Fitting a minibinder to a four-helix bundle copper-binding protein

The site on this four-helix bundle copper-binding protein from Persephonella sp. posed a mixed chemical problem. Its helices carried nonpolar side chains right beside acids, lysines and small polar groups, so a binder had to cover greasy surface without stranding polar atoms away from water.

Target sequence: MSKKLKFGLINLIFFKLSFAQSISELQIKYQKLACKILEKSYQTCFEASQRLNIFKDSDGCNELSLEILSATVEEYKKTDKAFMELAKRASIVCFKACMGDDEVLNNIRNECNTR

Starting minibinder, 94 residues: SEEEEEERELEREYRRVLELLRRFQEKYFGGETDHAQEIADLEAVLAKVRANKARIEALLKRRDTPSVRDLFERAKKLEKGAETLLKQAQISHG

The predicted pose of the binder on its target:
């Protein structure tokens, strides 16, 4: 009885450790994708805001952010919940970049460990 | 002219629905709204976006100017954005 309980606990612990490791690998892969998308959104929208002469123009920046939203979804052709939330973050980053919010860039760099 | 006044009316409606979409994006990001009501409200705004796009297209056929062309291109992009917001609400919340 004690041996069967110990074997059950060891198998349960091993299963939990293996599952946790797989989740960690998925989170790292997702984080790399998220960083790529968010950094691209910032750069694209900051540049576009200058080129289109809409920098800090709320209506123009709002239009641009919605365009980035649909473009991001179309480019990656993903519709899972996590990706749609990421596309939403990218749209918000775009709006903030267009409005001149430097804090959002610092937050992305800190989260992504990028300079 | 009547067509110049119609263009100004359609531009005002465009700006109104753009602002409604911005407000929905803020609420949707907050995550504490009634999902069924949020989807219904987004469907109503999308209907307004599409109605305005159709009116702009009709004006473009009668008055093909750079400003009306620009408004039509913006209305098409806004429709795509609204459709994407609705998709997000349906996938994320329901």
């Amino acid at each position: 009885m004690s041996k069967k309980l110990k074997f059950g606990l060891i198998n349960l612990i091993f299963f939990k450790l293996s599952f946790a490791q797989s989740i960690s690998e998925l989170q790292i892969k997702y984080q790399k994708l998220a960083c790529k998308i968010l950094e691209k959104s910032y750069q694209t929208c900051f540049e576009a805001s200058q080129r289109l002469n809409i920098f800090k123009d709320s209506d123009g920046c709002n239009e641009l952010s919605l365009e980035i939203l649909s473009a991001t979804v179309e480019e990656y052709k993903k519709t899972d919940k996590a990706f749609m939330e990421l596309a939403k973050r990218a749209s918000i980053v775009c709006f903030k970049a267009c409005m001149g919010d430097d804090e959002v860039l610092n937050n992305i760099r800190n989260e992504c460990n990028t300079r | 002219s009547e067509e110049e006044e119609e263009e100004r009316e359609l531009e005002r409606e465009y700006r109104r629905v753009l602002e409604l979409l911005r407000r929905f994006q803020e609420k949707y990001f907050g995550g504490e709204t009634d999902h069924a009501q949020e989807i219904a409200d987004l469907e109503a705004v999308l209907a307004k976006v599409r109605a305005n796009k159709a009116r702009i297209e009709a004006l473009l056929k009668r008055r093909d100017t750079p400003s009306v062309r620009d408004l039509f291109e913006r209305a098409k992009k806004l429709e795509k954005g609204a459709e994407t917001l609705l998709k997000q609400a349906q996938i994320s919340h329901g």

The structures and binding effects below, however plausible, were computed and not measured.

At the start, binder helix 1 lay against target Asp59, Asn62, Glu63 and Leu66, while helix 3 ran from target Glu63 past Leu69 to Lys81 and Met84. Each mutant was made from the best design so far, called the parent, and compared with it.

1. Arg22→Met/Ser92→His changed a helix 1 arginine that rested on target Asn62 and a helix 3 serine that hydrogen-bonded to target Lys81 and Glu85. In this binder, the pair was predicted to reduce binding. Met22 touched target Asn62 and Leu66, and His92 lay against Lys81, but the serine's hydrogen bonds disappeared, as did a backbone hydrogen bond between binder Leu18 and target Asn62. The added packing probably did not repay those losses.

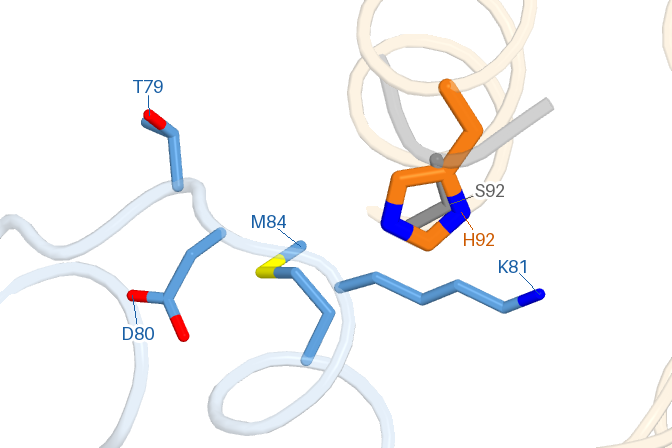
Ser92→His near target Thr79, Lys81 and Met84, with the old binder laid onto the new pose (old side chain gray, new one orange, target residues blue). The close-ups each come from a single predicted structure, whose polar contacts are dashed; only those that persist from model to model count as bonds in the text.

2. Leu18→Tyr replaced a helix 1 leucine nestled against target Asp59, Asn62 and Glu63. The predicted binding call was much weaker than the parent. No reliable bound arrangement emerged, so there were no new contacts to read. The ring may have been too bulky for so close an approach.

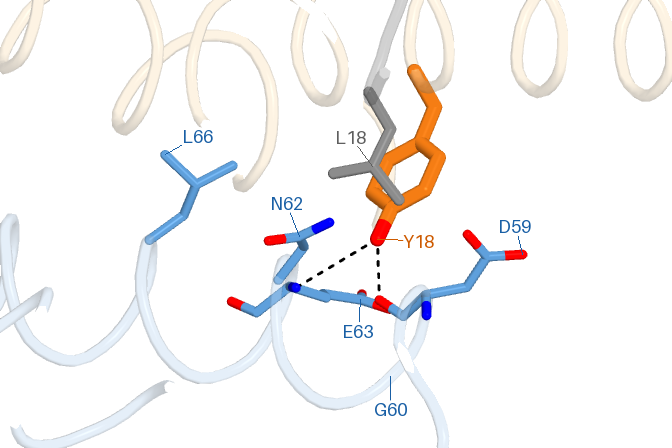
Leu18→Tyr beside target Asp59, Asn62, Glu63 and Leu66.

3. Leu21→Lys put a charge where helix 1 leaned on target Leu66. Here was the takeaway: predicted binding deteriorated. Lys21 only grazed target Asn62, Ser65 and Leu66, while contacts elsewhere were both gained and lost. The likely cost was trading a leucine-to-leucine contact for an amine with no acidic partner.

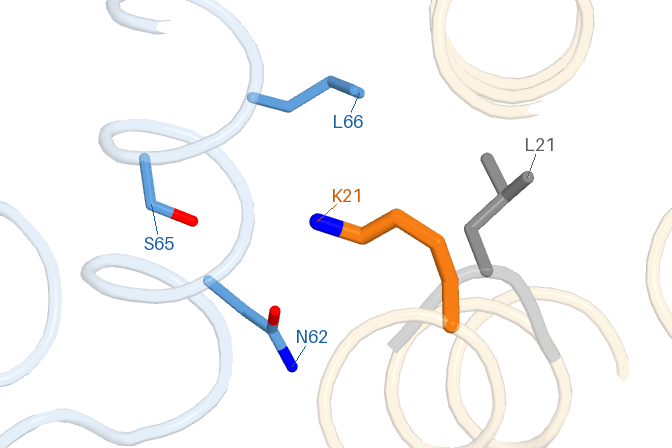
Leu21→Lys with target Asn62, Ser65 and Leu66.

4. Arg74→Ile/Ile91→Phe altered helix 3 at its salt bridge to target Glu63 and at its contact with target Thr79, Lys81 and Met84. In this binder, the edits sharply reduced predicted binding. The mutant could not be placed with confidence. Losing the charge pair, crowding in a ring, or both could have been responsible.

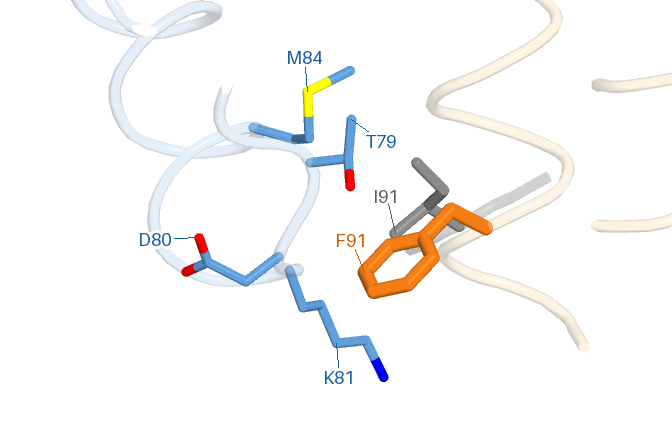
Ile91→Phe near target Thr79, Lys81 and Met84, with the mutant laid onto the parent's pose.

5. Leu18→His brought a polar ring to the helix 1 position facing target Asp59, Asn62 and Glu63. The computed call was binding greatly weakened relative to the parent. His18 touched Asp59 and hydrogen-bonded to Asn62, but no longer packed against Asn62 or Glu63. Apparently a hydrogen bond was no substitute for leucine's nonpolar shape, even among polar neighbors.

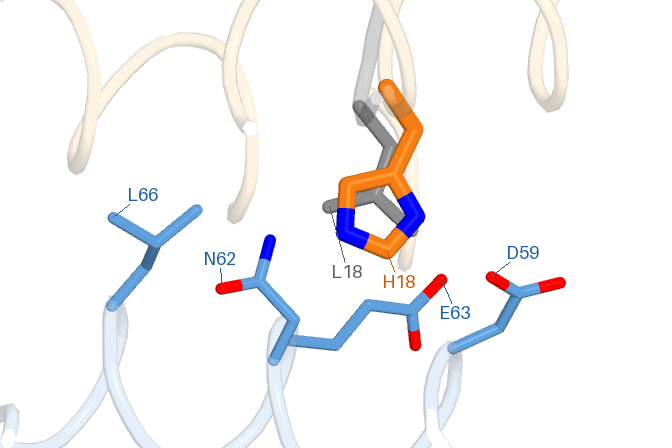
Leu18→His among target Asp59, Asn62, Glu63 and Leu66.

6. Arg22→Leu/Ile91→Met swapped the binder residues lying on target Asn62 and on the Thr79, Lys81 and Met84 patch, respectively. The takeaway was a steep fall in expected binding. Without a dependable model of the complex, contacts could not explain it. Leucine lacks arginine's polar tip and methionine is floppier than isoleucine, and either might have mattered.

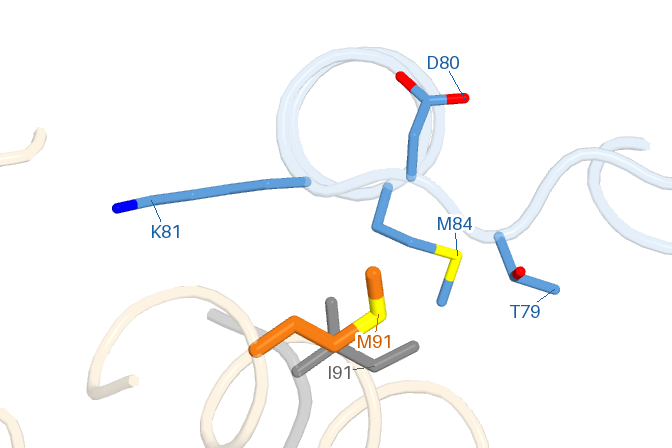
Ile91→Met beside target Thr79, Asp80, Lys81 and Met84.

7. Leu21→Phe/Gly81→Glu enlarged the binder leucine on target Leu66 and a helix 3 glycine that skimmed target Leu66, Leu69 and Ser70. In this binder, the combination lowered modelled binding. Both new side chains met Leu66, and Glu81 hydrogen-bonded to Ser70, but the binder shifted and its Thr84 came off target Leu69 and Val73. The extra bulk may have levered helix 3 out of place.

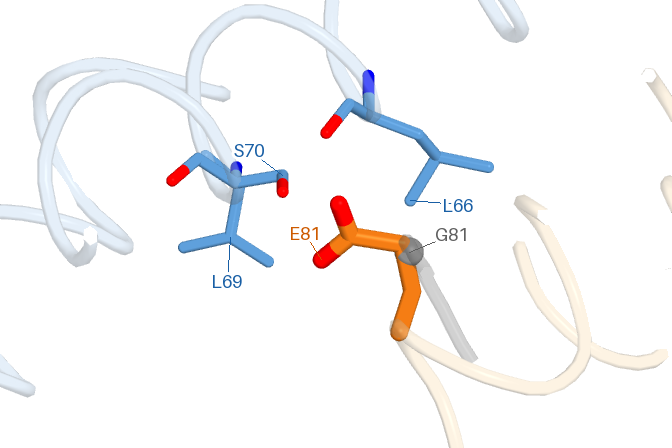
Gly81→Glu with target Leu66, Leu69 and Ser70.

8. Phe29→Arg/Gly81→Asp introduced charges at a helix 1 contact with target Ile92 and at the same binder glycine near target Leu66. The predicted call was far weaker binding than the parent's, with no trustworthy placement. Both acids tried at binder position 81 had now accompanied losses, perhaps because little room or water was available there, though neither was tested alone.

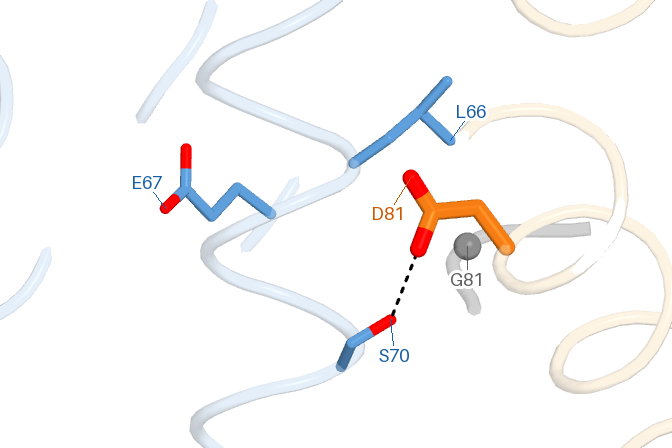
Gly81→Asp near target Leu66, Glu67 and Ser70.

9. Phe29→Tyr added a hydroxyl to the helix 1 ring resting on target Ile92. Here was the takeaway: predicted binding improved, and this mutant became the parent. Tyr29 still lay on Ile92, so its contacts did not explain the gain. Possibly the hydroxyl suited a partly exposed position while the ring preserved the packing.

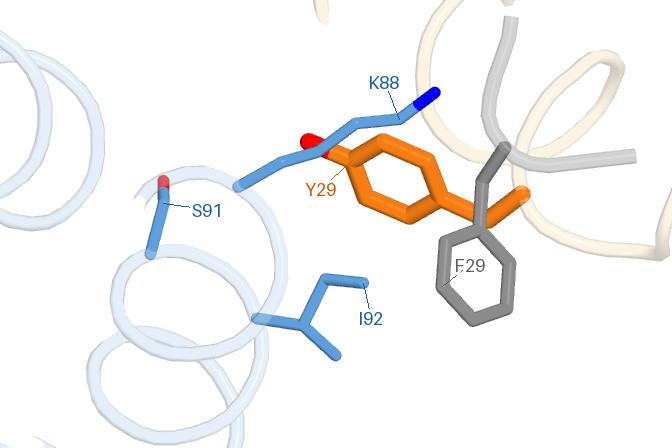
Phe29→Tyr beside target Lys88, Ser91 and Ile92.

10. Arg15→Met/Arg22→Tyr replaced two helix 1 arginines. In the current parent, Arg15 formed a salt bridge with target Asp59, and Arg22 touched target Asn62 and Phe95. In this binder, the edits were expected to reduce binding. Tyr22 kept those neighbors, but Met15 hardly reached Asp59, and a salt bridge from binder Glu38 to target Lys88 also vanished. Lost charge pairing was a plausible cause.

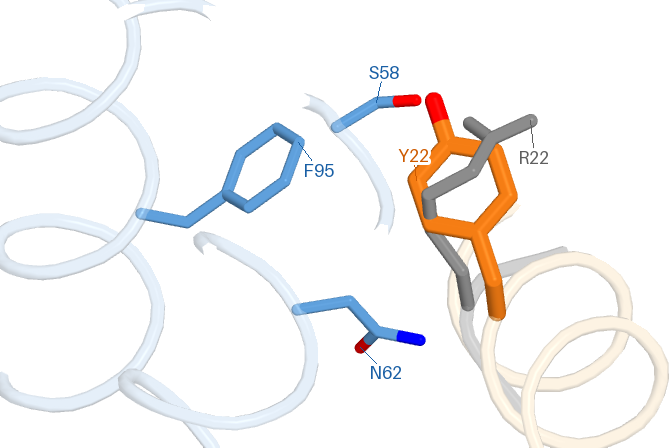
Arg22→Tyr with target Ser58, Asn62 and Phe95.

11. Arg74→Asn/Leu85→Ile changed the helix 3 partner of target Glu63 and a leucine covering target Leu66 and Leu69. The computed call was a large loss relative to the parent. Asn74 merely brushed Glu63, Ile85 retained only Leu69, and binder Ile91 left target Met84. The missing salt bridge and thinner nonpolar cover could both have contributed.

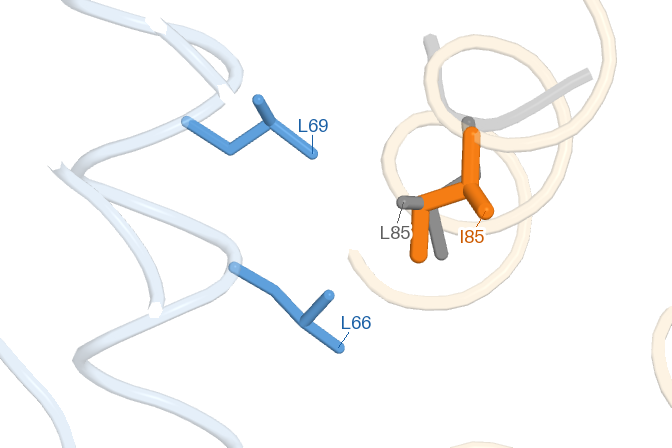
Leu85→Ile against target Leu66 and Leu69.

12. Leu18→Tyr/Ala36→Ser combined an edit at the binder's contact with target Asp59, Asn62 and Glu63 with one at a helix 2 alanine that had no lasting target contact. The takeaway was that predicted binding deteriorated badly. No convincing complex was found. Tyr18 alone had done the same, making it the likelier cause.

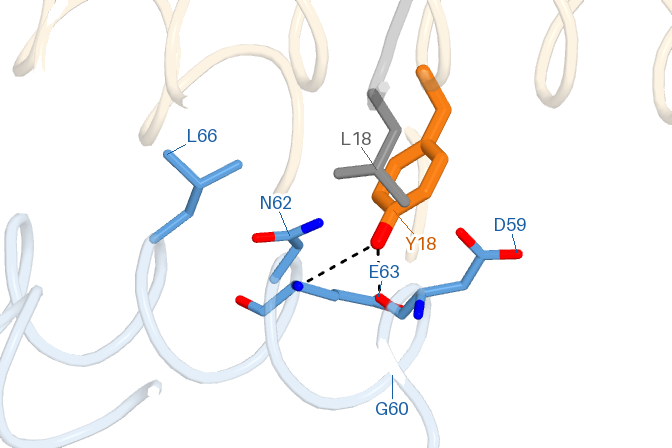
Leu18→Tyr near target Asp59, Gly60, Asn62, Glu63 and Leu66.

13. Gln25→Arg/Glu26→Gln edited neighbors on helix 1. Gln25 had lightly touched target Asn62, Leu66 and Ser91, while Glu26 had no regular target partner. In this binder, the pair boosted predicted binding, and both edits were carried forward. Arg25 lay across target Leu66 and hydrogen-bonded to Ser65 and Ser91, although binder Arg22 and Glu38 lost target Phe95 and Lys88, respectively. Arginine's long stem and polar tip probably suited this mixed surface, but removing the charge at position 26 may also have helped.

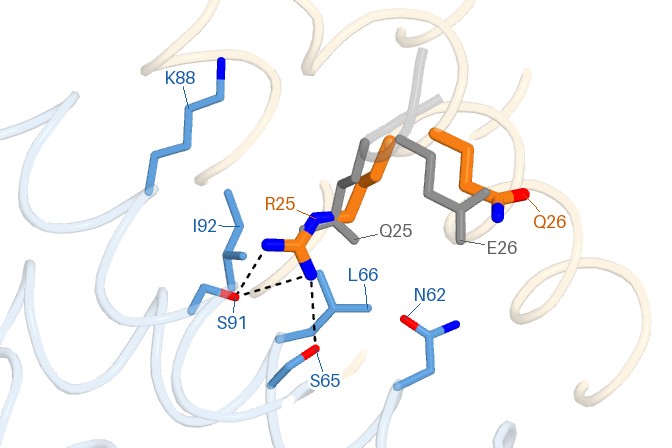
Gln25→Arg/Glu26→Gln with target Asn62, Ser65, Leu66 and Ser91.

14. Arg22→Tyr/Arg74→Asp exchanged the binder arginines that lay on target Asn62 and paired with target Glu63. The modelled call was weaker binding than the parent's. Tyr22 reached target Phe95 as well as Asn62, but Asp74 put a negative charge close to Glu63. Turning attraction into repulsion was a likely cost, although Tyr22 had also appeared in an earlier loss.

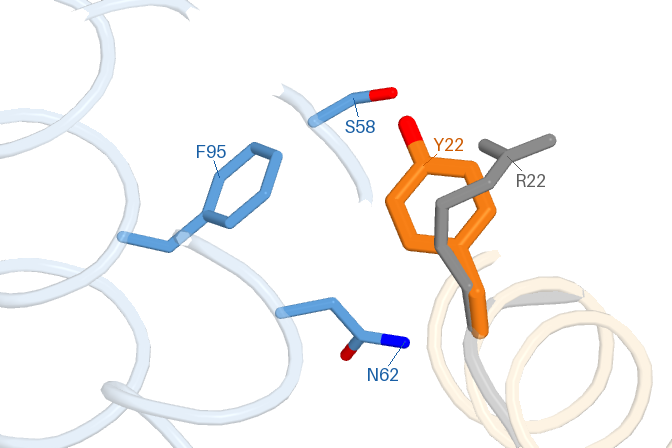
Arg22→Tyr beside target Ser58, Asn62 and Phe95.

15. Glu43→Lys reversed a helix 2 charge that made no persistent contact with the target. Here was the takeaway: predicted binding held about steady, and the edit was not kept. Lys43 found no target partner either, which presumably explained the indifference.

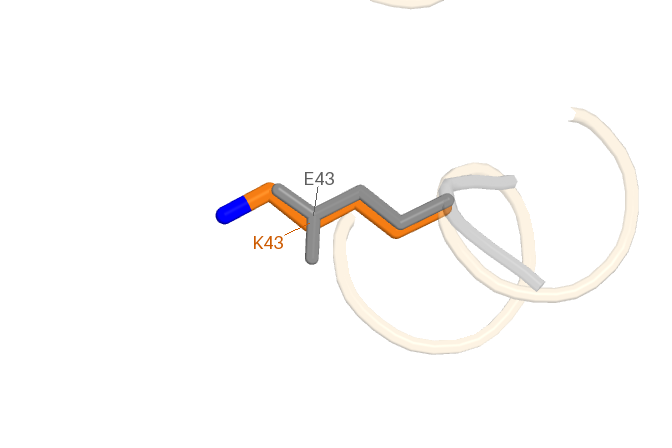
Glu43→Lys, with no target residue near enough to draw.

16. Tyr14→Phe/Glu38→Ile changed a helix 1 tyrosine that both lay against and hydrogen-bonded to target Glu63, plus a helix 2 glutamate that by then had no stable target contact. In this binder, the pair was predicted to boost binding, and it became the parent. Phe14 stayed on Glu63 without the hydrogen bond, and Ile38 did not engage the target. Binder Leu18 lost target Asp59, and binder Lys80 lost target Ser70 and Glu74, so the contacts did not account for the gain. An effect on the binder's own fold was possible.

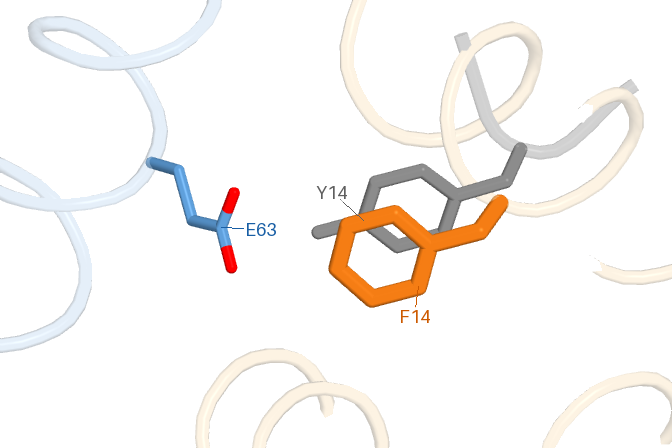
Tyr14→Phe next to target Glu63.

17. Leu18→Ala/Arg74→Asn shortened the binder leucine on target Asn62 and Glu63 and the arginine paired with Glu63. The predicted call was binding far below the parent's. Neither new residue held on to the target, and binder Phe14 and Leu21 came away from target Glu63 and Leu66, respectively. Removing both supports seemed to loosen this whole end of the interface.

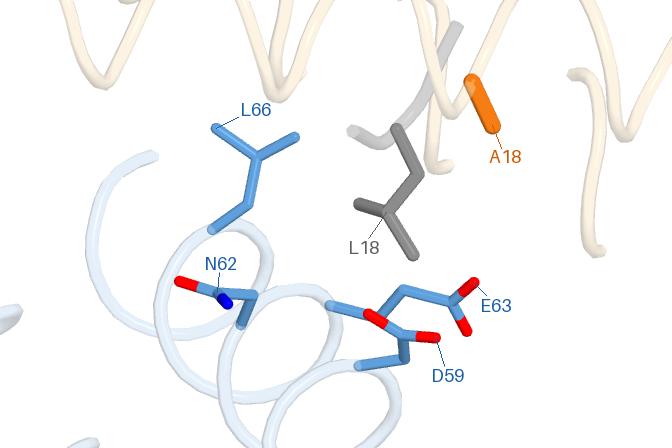
Leu18→Ala with target Asp59, Asn62, Glu63 and Leu66.

18. Gln88→Val/Ile91→Glu edited helix 3, where Gln88 lay on target Met84 and hydrogen-bonded to its backbone, and Ile91 touched target Thr79 and Lys81. The takeaway was a large drop in computed binding. Both new residues touched Met84, but the backbone hydrogen bond and the isoleucine's contacts were gone. Those losses apparently outweighed gains elsewhere, including a salt bridge from binder Lys80 to target Glu74.

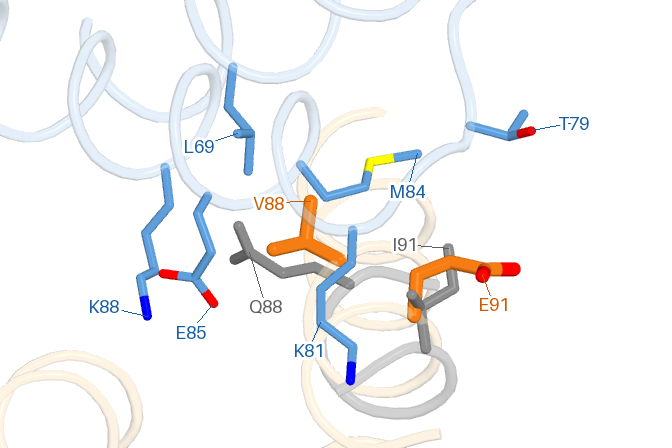
Gln88→Val/Ile91→Glu near target Thr79, Lys81, Met84 and Glu85.

The best design overall was mutant 16, which carried Tyr14→Phe/Gln25→Arg/Glu26→Gln/Phe29→Tyr/Glu38→Ile. It was predicted to bind far better than the start, and its interface was modelled with confidence.

Final sequence: SEEEEEERELEREFRRVLELLRRFRQKYYGGETDHAQIIADLEAVLAKVRANKARIEALLKRRDTPSVRDLFERAKKLEKGAETLLKQAQISHG

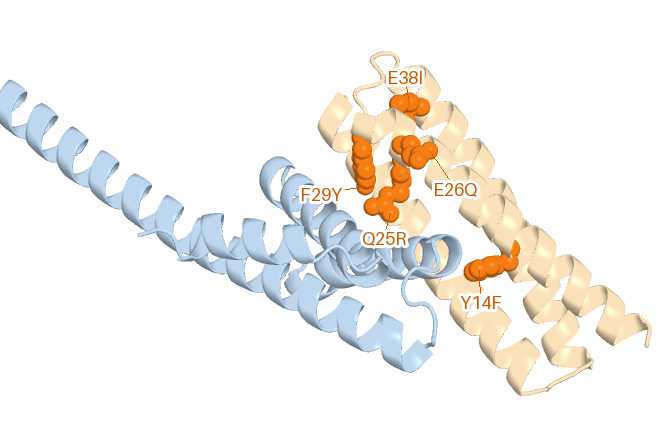
The whole final complex, with the target pale blue, the binder pale orange and side chains that differ from the start as orange spheres.

On binder helix 1, the predictions favored leucine at position 18 against target Asn62 and Glu63, and leucine at 21 on target Leu66. Tyrosine was preferred to phenylalanine at 29, where it ended up against target Lys88. Single edits supported all three choices. Arginine at 25, spanning target Ser65, Leu66 and Ser91, and phenylalanine at 14, on target Glu63, were also favored, but were tested only alongside binder Gln26 and Ile38, respectively.

On helix 3, the favored design kept Arg74 and Lys77 paired with target Glu63 and Glu67, Thr84 and Leu85 over target Leu69, Gln88 on the backbone of target Met84, and Ile91 against target Thr79 and Lys81. Every mutant that replaced binder Arg22, Arg74, Gly81, Leu85, Gln88, Ile91 or Ser92 had weaker predicted binding, though always with a second edit present. The predictions argued most clearly against a ring at binder position 18 or a lysine at 21, and more tentatively against acids at 74, 81 or 91 and against giving up salt bridges for extra packing.